The target was the bacterial thiamine biosynthesis protein ThiS.

Target sequence: MSKIKIILNGEEKEVNEKSTVKEILGILKLKSPMLVVEKNLEIVQKDQYENCYLQDGDKIEVVSFFGGG

Starting nanobody, numbered sequentially: QVQLVESGGGLVQAGDSLRLSCAASGRTDDIYFIAWFRQAPGKEREFVAAIRLQSGMTYYADSVRGRFTISKDNAKNTVNLRMNSLKSEDTAIYYCAAYEFGRGRSAVYSDSYTYWGQGTQVTVSS

Modelled complex:
Amino acid sequence: MSKIKIILNGEEKEVNEKSTVKEILGILKLKSPMLVVEKNLEIVQKDQYENCYLQDGDKIEVVSFFGGG
Amino acid sequence: QVQLVESGGGLVQAGDSLRLSCAASGRTDDIYFIAWFRQAPGKEREFVAAIRLQSGMTYYADSVRGRFTISKDNAKNTVNLRMNSLKSEDTAIYYCAAYEFGRGRSAVYSDSYTYWGQGTQVTVSS
Repeated sequence: MSKIKIILNGEEKEVNEKSTVKEILGILKLKSPMLVVEKNLEIVQKDQYENCYLQDGDKIEVVSFFGGG
Repeated sequence: QVQLVESGGGLVQAGDSLRLSCAASGRTDDIYFIAWFRQAPGKEREFVAAIRLQSGMTYYADSVRGRFTISKDNAKNTVNLRMNSLKSEDTAIYYCAAYEFGRGRSAVYSDSYTYWGQGTQVTVSS
């Protein structure tokens, strides 16, 4: 499986070619209903997570707003 | 470096409204959110509200939702907190804070924020 490189929360990560935003959230183990996800400074809506494919060099920002500990 | 300066605090009566401002200067290109936190005597700083600078999207703590409004004024390079229906439990020092891109941490935790103002006192008398 070919790998691509993305910038996830400011850090370089290698992920499989054809990885989706949903798969990245799984790696981060984030389930909060109060997530903000942006790809290249554009919001990725929750209903697009499964269909939003990553490209080499994509910049992904994921921020949560839950205060559970 | 980013500098944040709060203003607009004061003494008000319960039920009054008050508007806080946070003036941001310096290198703001890397700033993702501006947020307000507050700290009552003997308590930890708690998240109040945040605004995503590019999009204007807003987020609120449950304790203030419906009463407080965070907004930005691009012409003045300020972030404002309009506080309506103030209660005595809103008494605190209010801090403006900046969240940088790439933090990867929850935005409701104060230690996720890099830059802080000096704070402005809000006192709500009954």

All structures and outcomes here were computed, and none has been tested experimentally.

## Step 1: G102I/R105K

In the binder's CDR3, G102 made a backbone hydrogen bond to target E61, while R105 grazed target V63 and S64. In silico, G102I/R105K lowered affinity, so the starting design stayed. No reliable pose emerged to show which mutation mattered.

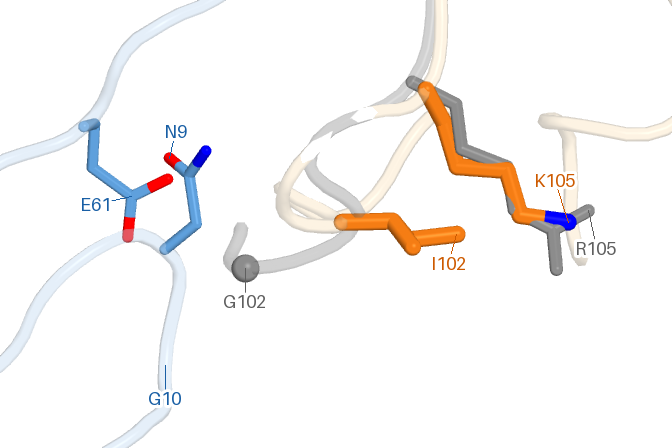
G102I/R105K overlaid on the earlier pose near target N9, G10 and E61, with old side chains gray, new ones orange and target residues blue. The close-ups each come from a single predicted structure, whose polar contacts are dashed; the text counts only contacts that most of the models share.

## Step 2: G104Q

G104 in CDR3 lightly touched target N9 and V62. G104Q was predicted to weaken binding and was dropped. The variant's placement was uncertain, but the loop may need glycine's small size or backbone flexibility here.

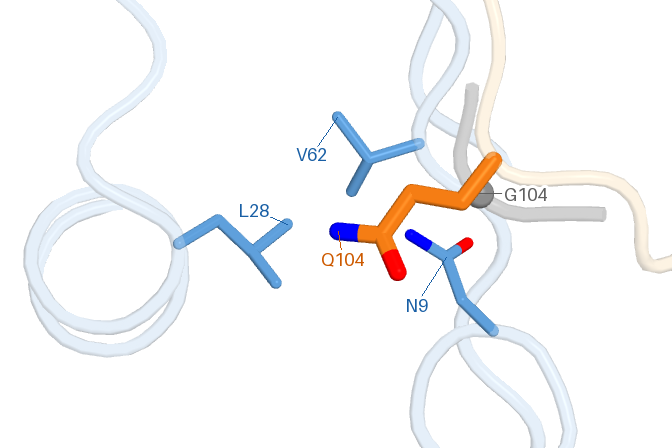
G104Q beside target N9, L28 and V62.

## Step 3: R52Q/G104Y

R52 in CDR2 formed a salt bridge with target E38, and binder G104 brushed target N9 and V62. Put simply, R52Q/G104Y made the modelled binder stick far less tightly, and it was discarded. With no trustworthy pose, lost charge pairing and a crowded loop were only plausible explanations.

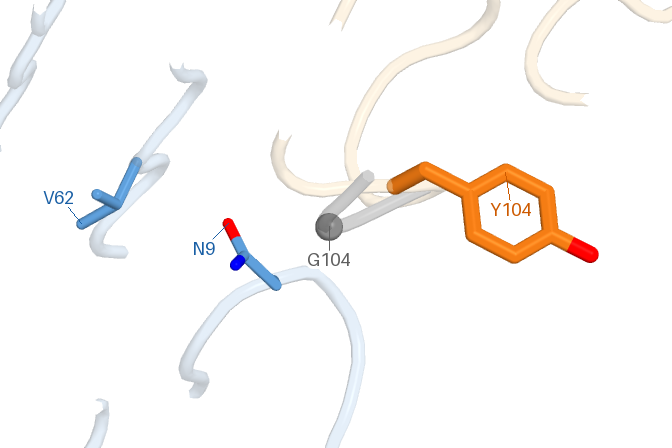
G104Y overlaid on the earlier pose, near target N9 and V62.

## Step 4: Y99L/R105T

In CDR3, Y99 rested against target V63, and R105 skimmed target V63 and S64. In this model, Y99L/R105T appeared to leave the nanobody worse at binding, so neither mutation was kept. The structure was too uncertain to explain why.

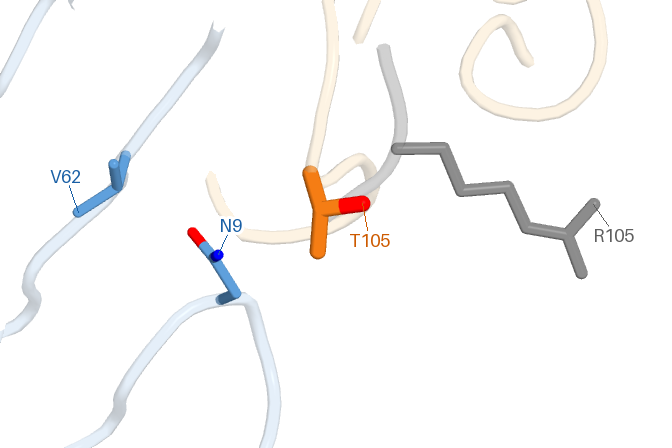
R105T near target N9 and V62.

## Step 5: Y32K

Y32 in CDR1 lay against target E38 and V63 and hydrogen-bonded to that glutamate. The prediction flagged Y32K as a possible affinity loss, and it was set aside. No dependable pose resulted, though a charged lysine might suit hydrophobic target V63 poorly, even with an acid nearby.

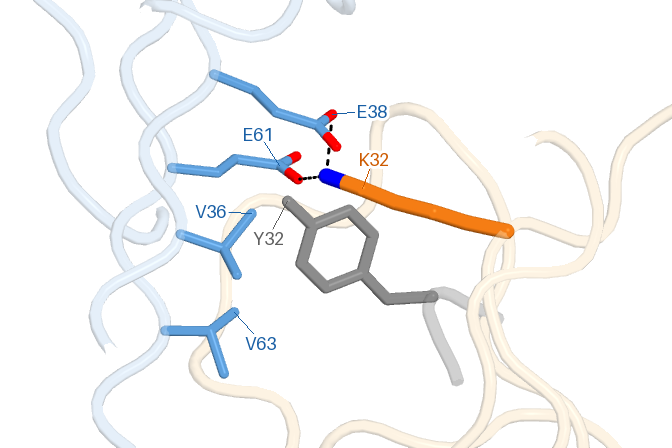
Y32K among target V36, E38, E61 and V63.

## Step 6: R52Y

This mutation replaced the binder arginine that paired with target E38. Predicted binding by the R52Y variant trailed that of the starting design, still the best design so far. The tyrosine could not be placed reliably, but the swap may have left the glutamate without a positive partner.

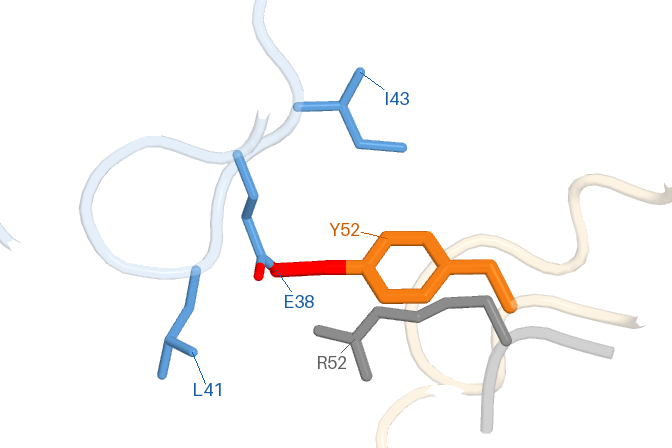
R52Y near target E38, L41 and I43.

## Step 7: Y32M

Binder Y32, which touched target V63 and hydrogen-bonded to target E38, became methionine. In silico, Y32M raised affinity, and it was carried forward. M32 gave up the hydrogen bond but still leaned on the valine. Together with the lysine result, this suggested that a flexible, nonpolar side chain suited the spot.

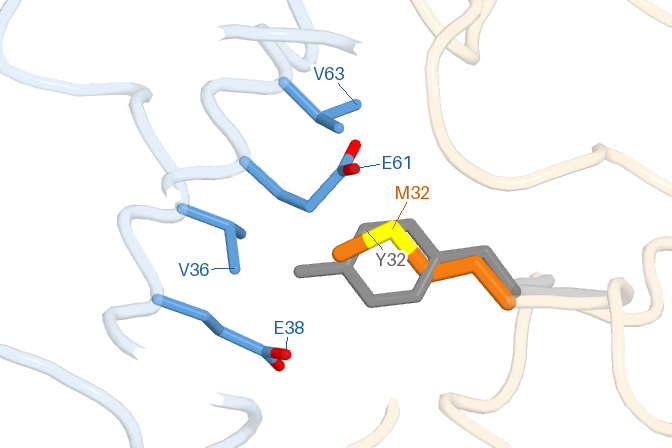
Y32M among target V36, E38, E61 and V63.

## Step 8: R52Y/F101R

Binder R52 held the salt bridge to target E38, while F101 in CDR3 lay against target L41 and E61. R52Y/F101R strengthened computed binding, and both mutations were kept.

R101 took over the salt bridge and retained the phenylalanine's contacts. Y52 covered target V36, E38 and I43 and hydrogen-bonded to the glutamate. Binder M32 and F33 gained contact with target V36 as binder Y59 lost it, and binder Q54 hydrogen-bonded to the backbone of target L41. Relocating the charge may have freed position 52 for a ring, although M32 was also new since step 6.

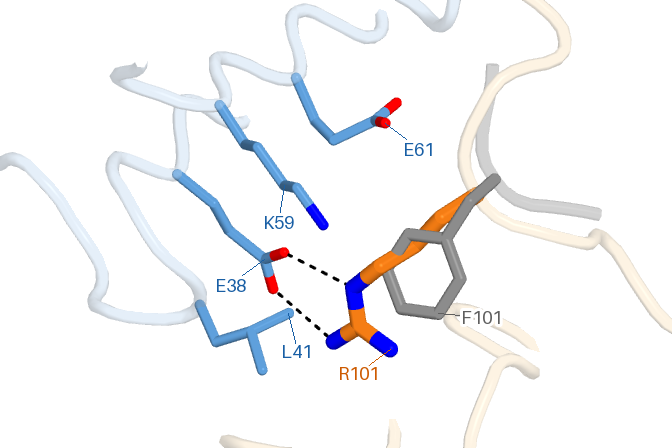
F101R with target E38, L41, K59 and E61.

## Step 9: F33L/G104V

F33 in CDR1 sat on target V36, V63 and F65, and binder G104 just reached target N9. Put simply, F33L/G104V was predicted to make the binder stick much less tightly, so the step 8 design stayed. No credible pose emerged; poorer hydrophobic coverage, loop strain or both could have been responsible.

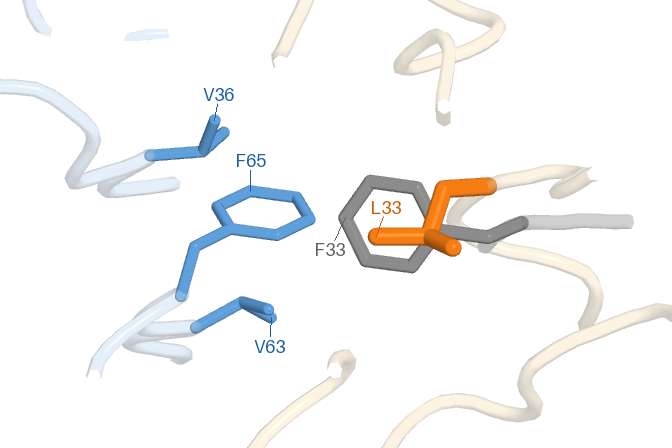
F33L facing target V36, V63 and F65.

## Step 10: Y99V

Binder Y99 contacted target V63. In this model, Y99V appeared to leave the nanobody far worse at binding, and it was rejected. V99 made no lasting target contact, probably because it was too short. Contacts shifted elsewhere too: binder R105 gained a backbone hydrogen bond with target S64, while framework F47 lost target F65.

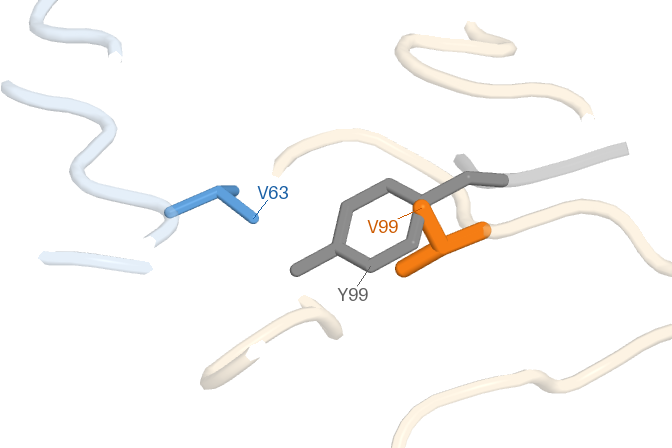
Y99V beside target V63.

## Step 11: F33Y

This mutation added a hydroxyl to the binder ring lying on target V36, V63 and F65. The prediction flagged F33Y as a possible large affinity loss, so phenylalanine stayed. Binder Y33 and M32 both lost touch with target V36, suggesting that this greasy patch accommodated the extra polar group badly.

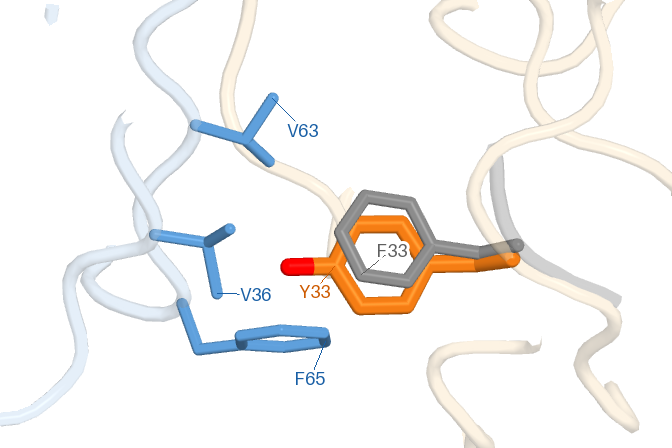
F33Y facing target V36, V63 and F65.

## Step 12: R105I/A107G

In CDR3, R105 grazed target V63, while A107 touched target F65 and shared a backbone hydrogen bond with target S64. Predicted binding by the R105I/A107G variant surpassed that of the best design so far, and the pair was adopted.

Both new residues bonded backbone to backbone with target S64, although binder S106 lost its hydrogen bonds to target S64 and F66. Binder M32 also reached target E61, and binder Y59 regained target V36. The loop may have settled better along the target strand, but neither mutation was tested alone.

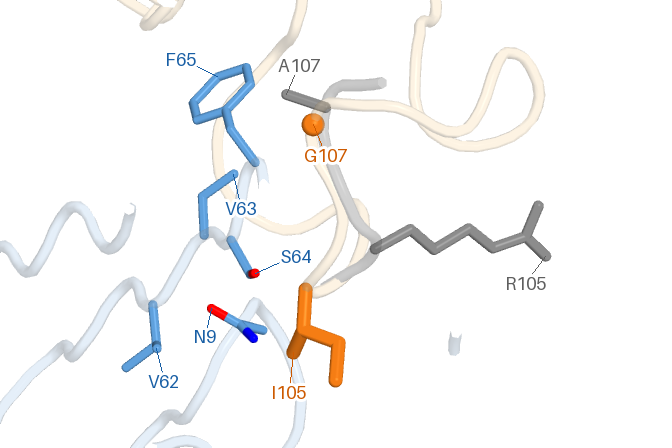
R105I/A107G alongside target N9, V62, V63, S64 and F65.

## Step 13: Y59I/Y99L

Y59 in CDR2 touched target V36 and F65, and binder Y99 met target V63. In silico, Y59I/Y99L left affinity about unchanged, so the step 12 design stayed. I59 contacted target M34 and F65, while binder M57 picked up target V36. Unlike valine, L99 still reached target V63, so the variant seemingly traded comparable hydrophobic contacts.

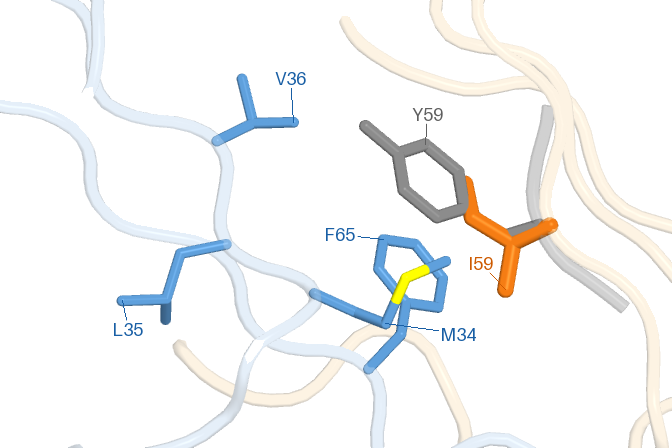
Y59I near target M34, L35, V36 and F65.

## Step 14: V108N

V108 in CDR3 pressed against target F65. V108N weakened predicted binding and was dropped. The asparagine only brushed target G68 and G69, and binder M32 and Y52 lost target V36. A polar amide was probably a poor substitute for valine beside the aromatic ring.

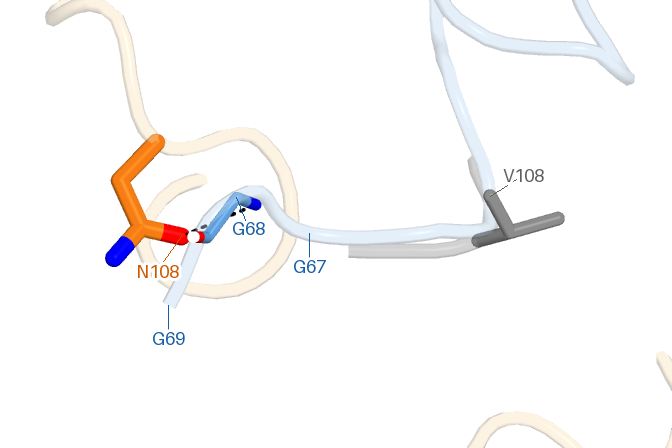
V108N near target G67, G68 and G69, with the old binder overlaid on the new pose.

## Step 15: F33I/G102K

Binder F33 covered target V36, V63 and F65, and binder G102 made a backbone hydrogen bond to target E61. Put simply, F33I/G102K made the modelled binder hold on far less tightly, and it was discarded. The pose was unresolved, so losing the ring could not be separated from losing the glycine.

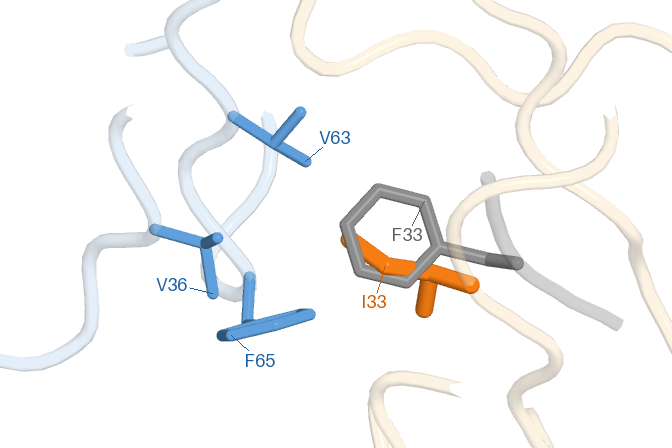
F33I facing target V36, V63 and F65.

## Step 16: R101V/G104F

Binder R101 paired with target E38 and touched target L41 and E61, while the backbone of binder G104 now hydrogen-bonded to target N9. In this model, R101V/G104F appeared to leave the nanobody much worse at binding, and it was rejected. No reliable structure emerged, but valine could not form the salt bridge, and phenylalanine may have crowded the loop.

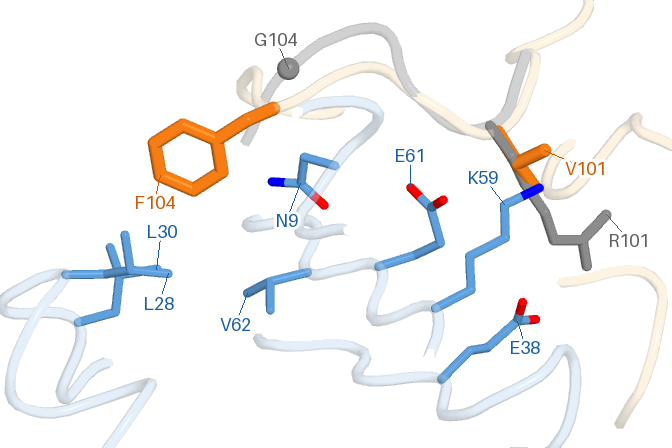
R101V/G104F with target residues including N9, E38, E61 and V62.

## Step 17: Y52F/G102T

Binder Y52 touched target V36 and I43 and hydrogen-bonded to target E38; binder G102 bonded to target E61. The prediction flagged Y52F/G102T as a possible large affinity loss, and neither was kept. F52 contacted target V36 and F65, leaving the glutamate, while T102 kept its backbone bond and touched target N9 and G10. The missing hydroxyl was a plausible cause, though threonine could also have strained the loop.

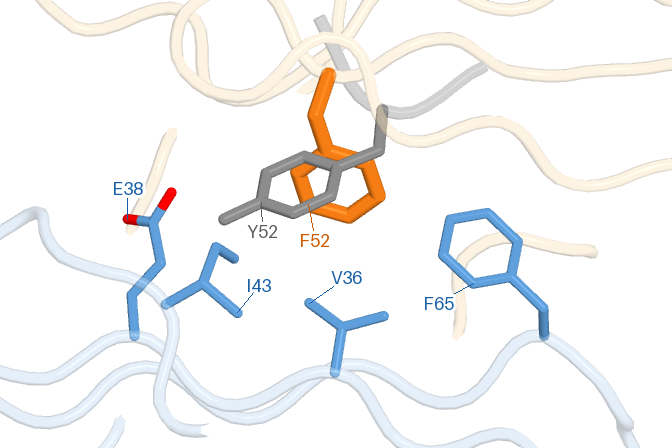
Y52F among target V36, E38, I43 and F65.

## Step 18: Y52D/Y113G

Binder Y52 spanned target V36, E38 and I43, while Y113 in CDR3 skimmed target F65. Predicted binding by the Y52D/Y113G variant fell far behind the step 12 design, which stayed. D52 sat close to target E38, the pose shifted, and binder Q54 and I105 lost their hydrogen bonds to the target backbone. Repulsion between the acids likely contributed, although Y113G was not tested separately.

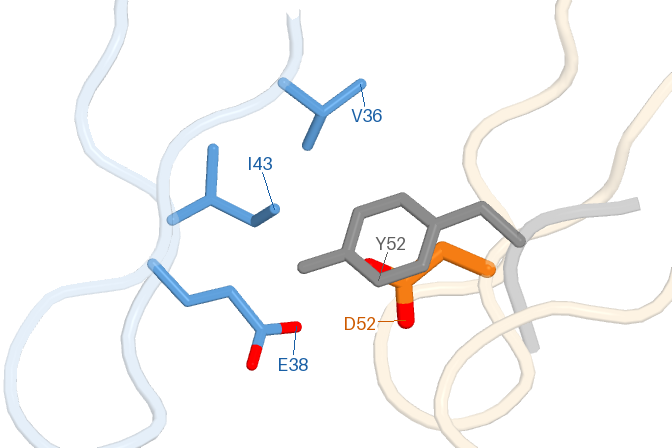
Y52D near target V36, E38 and I43.

## Step 19: Q54M/Y99F

Q54 in CDR2 touched target I43 and hydrogen-bonded to the backbone of target L41, while binder Y99 rested on target V63. In silico, Q54M/Y99F raised affinity, and both were kept. M54 lost the hydrogen bond but stayed on the isoleucine, and F99 stayed on the valine. Less polar side chains may have suited these hydrophobic partners, though each mutation's share was unknown.

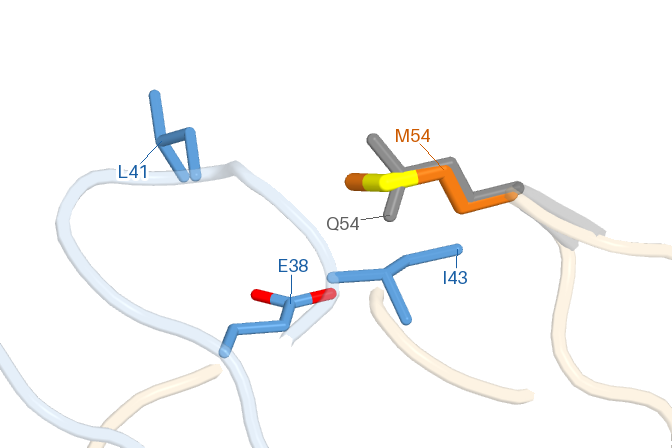
Q54M near target E38, L41 and I43.

## The final design and what the predictions favored

The best design overall carried Y32M/R52Y/Q54M/Y99F/F101R/R105I/A107G. It was predicted to bind far better than the start, with a confidently modelled interface.

Final sequence: QVQLVESGGGLVQAGDSLRLSCAASGRTDDIMFIAWFRQAPGKEREFVAAIYLMSGMTYYADSVRGRFTISKDNAKNTVNLRMNSLKSEDTAIYYCAAFERGRGISGVYSDSYTYWGQGTQVTVSS

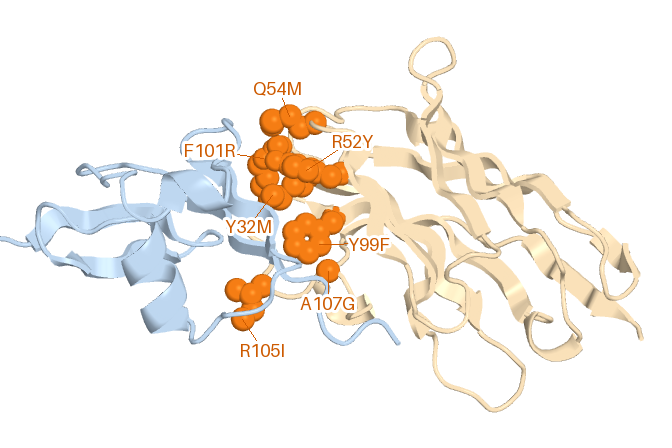
The final complex, with the target pale blue, the binder pale orange and mutated side chains as orange spheres.

The predictions favored nonpolar coverage of target V36, V63 and F65, supplied by binder M32, F33, F99 and V108 with support from F47, A50 and Y59. Binder M54 extended that coverage to target I43. Target E38 was best served by a positive partner and a hydrogen-bonding ring, here binder R101 and Y52. The CDR3 backbone bonded to target E61 through position 102, and to target S64 through 105 and 107.

On the binder, the predictions argued against lysine at 32, added polarity at 33 or 108, a side chain as short as valine at 99, and an acid at 52. They also favored keeping glycine at 102 and 104, although 102 was only ever changed alongside another position.